Design review of an antibody Fv against Arabidopsis prefoldin subunit 5

Target, prefoldin subunit 5 (PFD5) from Arabidopsis thaliana: MASSSSRGEMEKMGIDQLKALKEQADLEVNLLQDSLNNIRTATVRLDAAAAALNDLSLRPQGKKMLVPLTASLYVPGTLDEADKVLVDIGTGYFIEKTMDDGKDYCQRKINLLKSNFDQLFEVAAKKKSVADEAGMVLQAKVKQLTAATTS

Starting Fv: VH: EVQLVESGGGLVRPGRSLRLSCTVSGFTFGDYAMSWVRQAPGKGLEWISFIRSKAYGGTTYYAASVKGRFTISRDDSKNIAYLQMNSLKTEDTAVYYCARDEDYGIYWEGYFDLWGQGTTVTVSS VL: DIQMTQSPSSLSASVGDRVTITCRTSQGISSALAWYQQKPGKAPKLLIFDASSLESGVPSRFSGSGSGTVFTLTISSLQPEDFAAYYCQQFNSYPLTFGQGTRLEIK

The site spanned two helical stretches of PFD5, around Ser35 to Ala42 and Tyr105 to Val123, and a loop and strand from Ile89 to Lys97. It offered hydrophobic side chains such as Ile39, Ile95 and Leu113 alongside the basic pair Arg108 and Lys109. All structures and outcomes here were computed predictions, and none was measured in an assay.

Antibody residues are marked VH or VL and numbered sequentially along each chain; unmarked residues belong to PFD5. Each mutant was made from the best design at that point, called the parent sequence.

1. VH Thr59 to Tyr in CDR-H2, with VH Tyr61 to Glu in the framework, performed about as well as the starting Fv in silico. Originally, VH Thr59 grazed Val123 and VH Tyr61 hydrogen-bonded to Gln119. The mutant could not be placed reliably on the target, so its contacts were unknown. Neither change was kept.

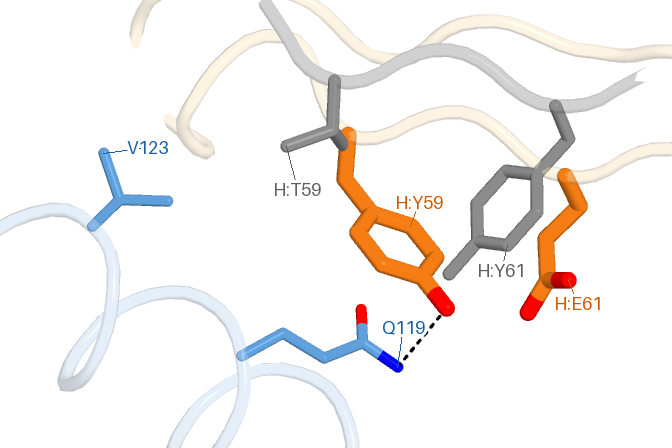
VH Thr59 to Tyr and VH Tyr61 to Glu near Gln119 and Val123, with old side chains in gray, new ones in orange and target residues in blue. Throughout, dashed lines are the polar contacts of just the one model drawn; the text follows the consensus of the predictions, so the two can differ.

2. VH Tyr61 to Glu, paired with VH Ile106 to Leu in CDR-H3, outperformed the parent sequence in silico. VH Glu61 only brushed Gln119, giving up the hydrogen bond. VH Ile106 had lain against Asn38, Ile39, Ala42 and Leu113, whereas the leucine retained only Asn38. These thinner contacts did not explain the gain. Both changes were carried forward.

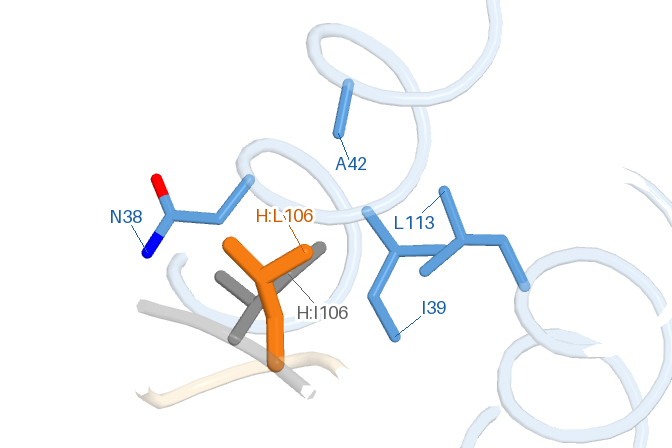
VH Ile106 to Leu beside Asn38, Ile39, Ala42 and Leu113.

3. A mutant combining VH Arg52 to Tyr and VH Thr59 to Arg in CDR-H2 with VH Leu106 to Ile underperformed in silico and was dropped. In the parent sequence, VH Arg52 hydrogen-bonded to Gln119, VH Thr59 skimmed Gln119 and Val123, and VH Leu106 met Asn38. Losing the arginine's bond may have mattered, but there was no trustworthy model of the new complex to check.

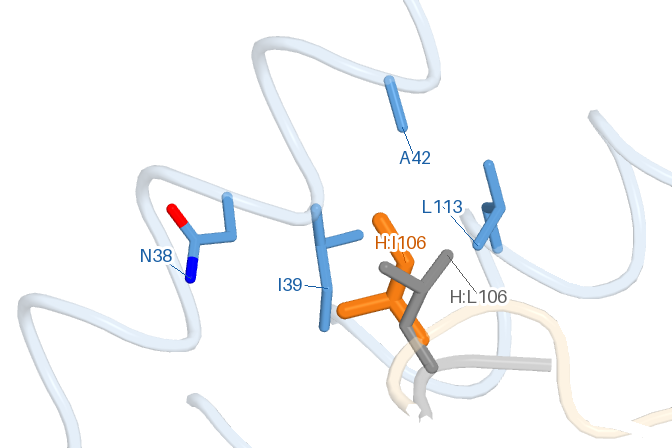
VH Leu106 to Ile with Asn38, Ile39, Ala42 and Leu113.

4. VH Gly110 to Asp (CDR-H3), VL Ser53 to Thr (CDR-L2) and VL Leu96 to Tyr (CDR-L3) left performance in silico about level. Only VL position 53 reached the target, its faint contact with Ile95 extending to Lys97. Elsewhere, gains included a salt bridge from VH Asp103 to Lys109, while VH Tyr104 left Thr91. The parent sequence stood.

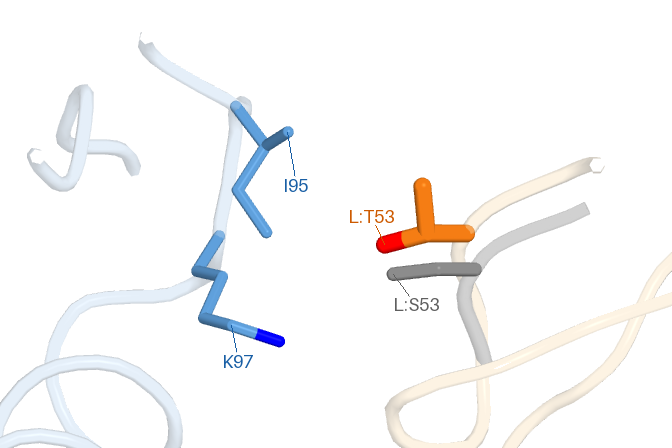
VL Ser53 to Thr next to Ile95 and Lys97.

5. With VH Ala33 to Thr in CDR-H1, VH Leu106 to Ile and VL Leu96 to Tyr, the Fv outperformed the parent sequence in silico and replaced it. Where the leucine had met Asn38, VH Ile106 nestled against Ile39, Thr91 and Leu113, and its backbone hydrogen-bonded to Asn116. VH Tyr107 also reached Leu46 and VH Tyr56 bonded to Asn38, although VL Ala32 left Arg108. Neither VH position 33 nor VL position 96 made steady target contact before or after. Better hydrophobic seating of CDR-H3 was a plausible cause, but isoleucine alone could not be credited, especially as mutant 2 had improved while losing it.

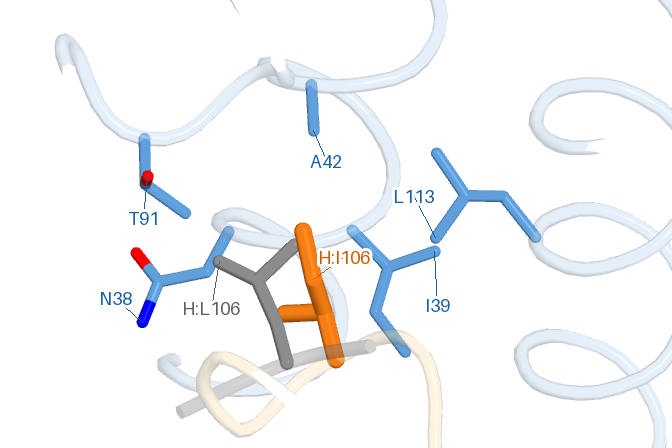
VH Leu106 to Ile among Asn38, Ile39, Ala42, Thr91 and Leu113.

6. VL Ser30 to Tyr in CDR-L1, together with the reversions VH Thr33 to Ala and VL Tyr96 to Leu, underperformed in silico. The serine had just reached Arg108, whereas the tyrosine rested on both Asp104 and Arg108. The reverted positions stayed off the target. The added packing did not account for the decline, and nothing was retained.

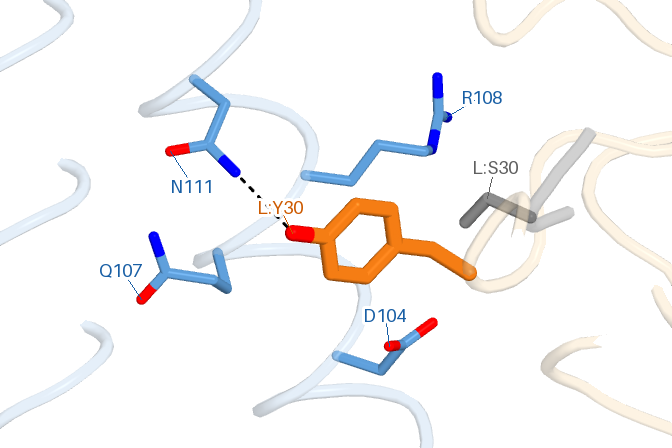
VL Ser30 to Tyr near Asp104, Gln107, Arg108 and Asn111.

7. VL Tyr94 to Trp in CDR-L3, again with VH Thr33 to Ala and VL Tyr96 to Leu, probably underperformed in silico and was set aside. None of these positions touched PFD5 consistently in either form, though VH Tyr104 regained Thr91. Any cost was presumably indirect, perhaps through the support of neighboring loops.

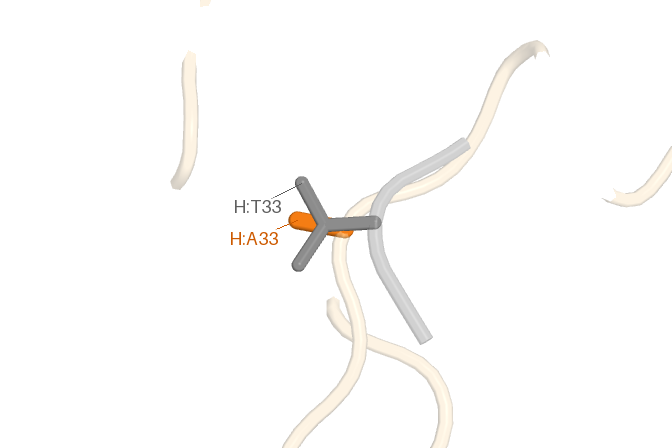
VH Thr33 to Ala, with no target residue close enough to be drawn.

8. Combining VH Tyr107 to Leu in CDR-H3 with VH Thr33 to Ala and VL Tyr96 to Leu roughly matched the parent sequence in silico. VH Tyr107 had contacted Leu46, Ile89, Lys109, Leu112 and Leu113, hydrogen-bonding to the Ile89 backbone and, through its own backbone, to Asn116. The leucine held only Lys109 and Leu113, the Fv shifted, and VH Ile106 lost its bond to Asn116. The contacts left it unclear why this cost so little. The changes were not adopted.

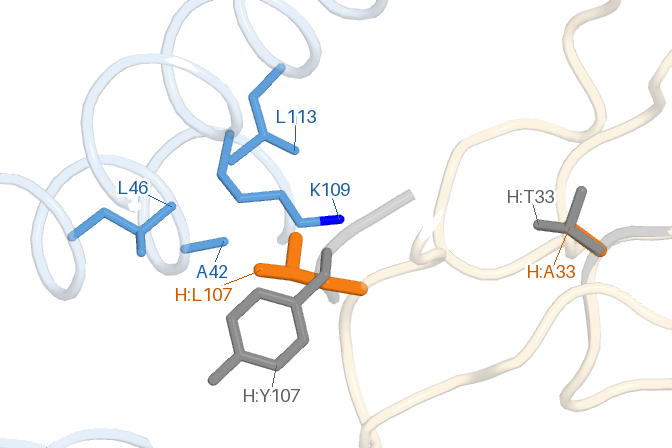
VH Tyr107 to Leu and VH Thr33 to Ala, with the old binder laid onto the new pose and Ala42, Leu46, Lys109 and Leu113 drawn.

9. VH Glu102 to Arg in CDR-H3 and VL Asp50 to Glu in CDR-L2 together outperformed the parent sequence in silico. VH Glu102 had lacked a stable partner, while the arginine lay against Tyr93, a common pairing of a cationic side chain with an aromatic ring. VL Glu50 preserved the aspartate's salt bridge to Arg108 and, being one methylene longer, also packed against Ile95 and Tyr105. Either change could have supplied the gain, and both were kept.

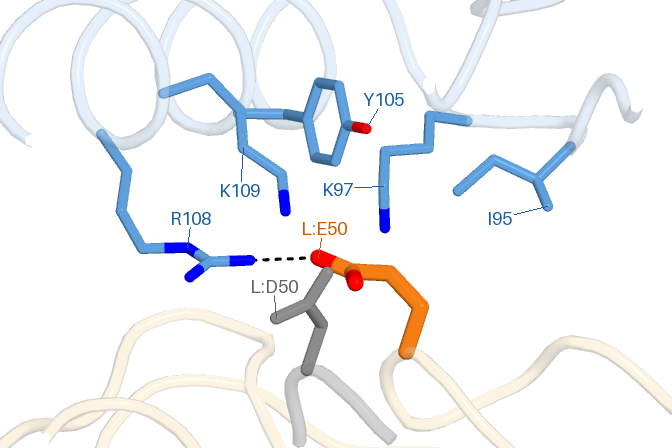
VL Asp50 to Glu with Ile95, Lys97, Tyr105, Arg108 and Lys109.

10. VH Gly58 to Tyr and VH Thr59 to Ile in CDR-H2, plus VH Asp103 to Gly in CDR-H3, made no clear difference in silico. VH Ile59 covered Gln119, Leu120 and Val123, where threonine had only grazed Val123. VH position 58 remained without steady contact, and VH position 103 still skimmed Thr91. Losses elsewhere, including VH Tyr56 against Ser35 and VH Tyr107 against Leu46, may have offset the new packing. The parent sequence was unchanged.

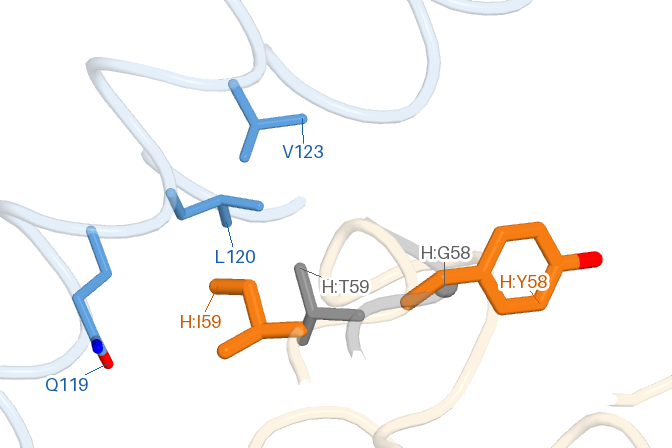
VH Thr59 to Ile and VH Gly58 to Tyr, shown with Gln119, Leu120 and Val123.

11. The single change VH Tyr56 to Trp in CDR-H2 underperformed in silico and was discarded. Both rings contacted Ile39 and Leu120, but tryptophan exchanged Ser35 for Asn116. Despite new hydrogen bonds from VH Arg52, VH Ala55 lost Leu31 and VH Tyr107 lost Leu46 and Lys109. The larger ring seemingly disturbed how both loops sat against the helices.

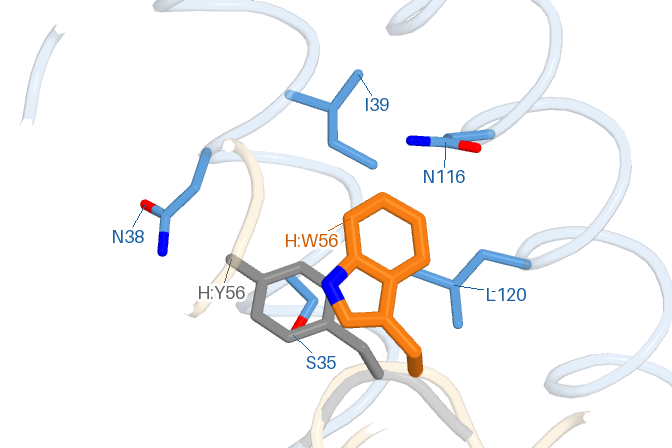
VH Tyr56 to Trp among Ser35, Asn38, Ile39, Asn116 and Leu120.

12. VH Thr59 to Ile, with VL Asn92 to Leu in CDR-L3, came out about even with the parent sequence in silico. Marginal contacts became fuller packing, VH Ile59 against Gln119 and Val123 and VL Leu92 against Arg108, while VH Ile106 lost contact with Asn38. The extra hydrophobic surface brought no evident benefit, and neither change went forward.

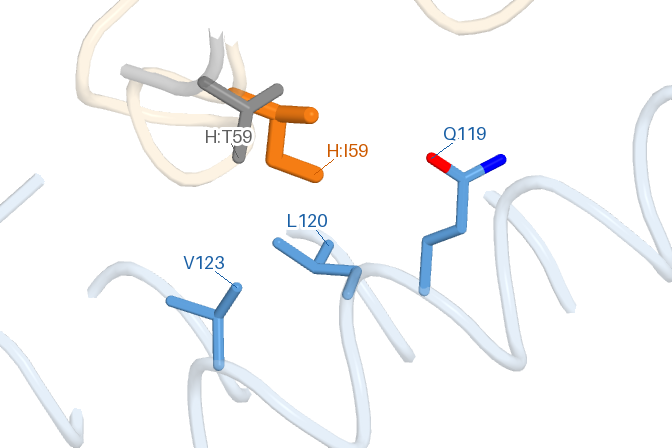
VH Thr59 to Ile beside Gln119, Leu120 and Val123.

13. The mutant carrying VH Gly105 to Pro and VH Gly110 to Asp in CDR-H3, along with VL Ser53 to Ile, underperformed in silico and was not kept. VL Ile53 settled against Ile95, which serine had only brushed, but VL Glu50 lost its own packing there. Neither VH position contacted PFD5 steadily in either form. Competition for Ile95 or a backbone constrained by proline might have been responsible.

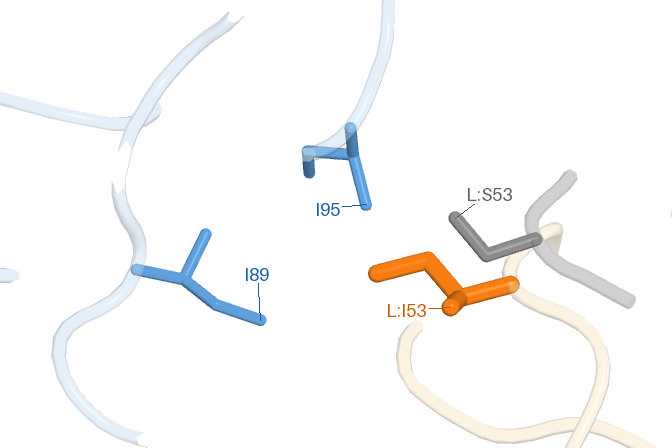
VL Ser53 to Ile near Ile89 and Ile95.

14. VH Gly58 to Tyr with VH Thr59 to Ile outperformed the parent sequence in silico, and both were adopted. Isoleucine turned a slight touch on Val123 into packing against Gln119 and Val123, while VH Tyr58, like the glycine, found no steady partner. VL Ser30 gained a hydrogen bond to Asp104, and VH Tyr56 lost Ile39. Mutant 10 differed only by VH Asp103 to Gly, so that change apparently cancelled the benefit, perhaps by loosening CDR-H3.

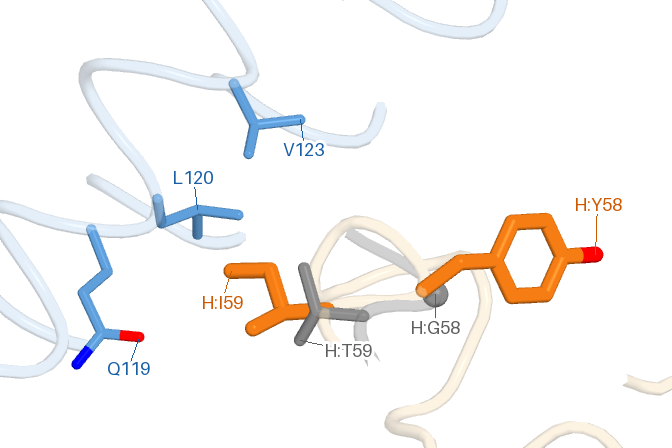
VH Thr59 to Ile and VH Gly58 to Tyr, with Gln119, Leu120 and Val123 drawn.

Mutant 14 was the best design overall: VH: EVQLVESGGGLVRPGRSLRLSCTVSGFTFGDYTMSWVRQAPGKGLEWISFIRSKAYGYITEYAASVKGRFTISRDDSKNIAYLQMNSLKTEDTAVYYCARDRDYGIYWEGYFDLWGQGTTVTVSS VL: DIQMTQSPSSLSASVGDRVTITCRTSQGISSALAWYQQKPGKAPKLLIFEASSLESGVPSRFSGSGSGTVFTLTISSLQPEDFAAYYCQQFNSYPYTFGQGTRLEIK

It far outperformed the starting Fv in silico, with moderate confidence in its predicted interface. It carried VH Ala33 to Thr, VH Gly58 to Tyr, VH Thr59 to Ile, VH Tyr61 to Glu, VH Glu102 to Arg, VL Asp50 to Glu and VL Leu96 to Tyr. VH position 106 had returned to isoleucine.

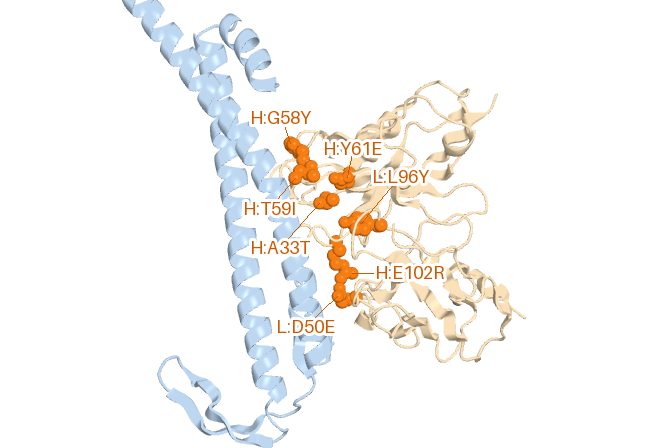
The whole final complex, with PFD5 in pale blue, the Fv in pale orange and side chains that differ from the start as orange spheres.

The predictions favored a hydrophobic CDR-H3 center, with VH Ile106 against Ile39 and Leu113, VH Tyr107 against Leu46, Lys109 and Leu113, and both backbones bonded to Asn116. VH Trp108 lay alongside, and leucine was tolerated at VH position 107 in one combination. Acidic side chains suited the basic patch: VH Glu109 paired with Arg108 and Lys109, and VL Glu50 with Arg108. Along the loop and strand, the favored design placed aromatic VL Phe49 on Ile89 and Ile95 and long, cationic VH Arg102 on Tyr93. In CDR-H2, it kept VH Ala55 and VH Tyr56 at Ser35 and set aliphatic VH Ile59 against Val123, accompanied by VH Tyr58.

The predictions argued most directly against tryptophan at VH position 56 and glycine at VH position 103. Replacing VH Arg52 or putting proline at VH position 105 was suspect only as part of a combination. Bulkier side chains at VL positions 30, 53 and 92 added packing without improving the mutants that carried them, so extra contact alone was a poor guide to predicted binding.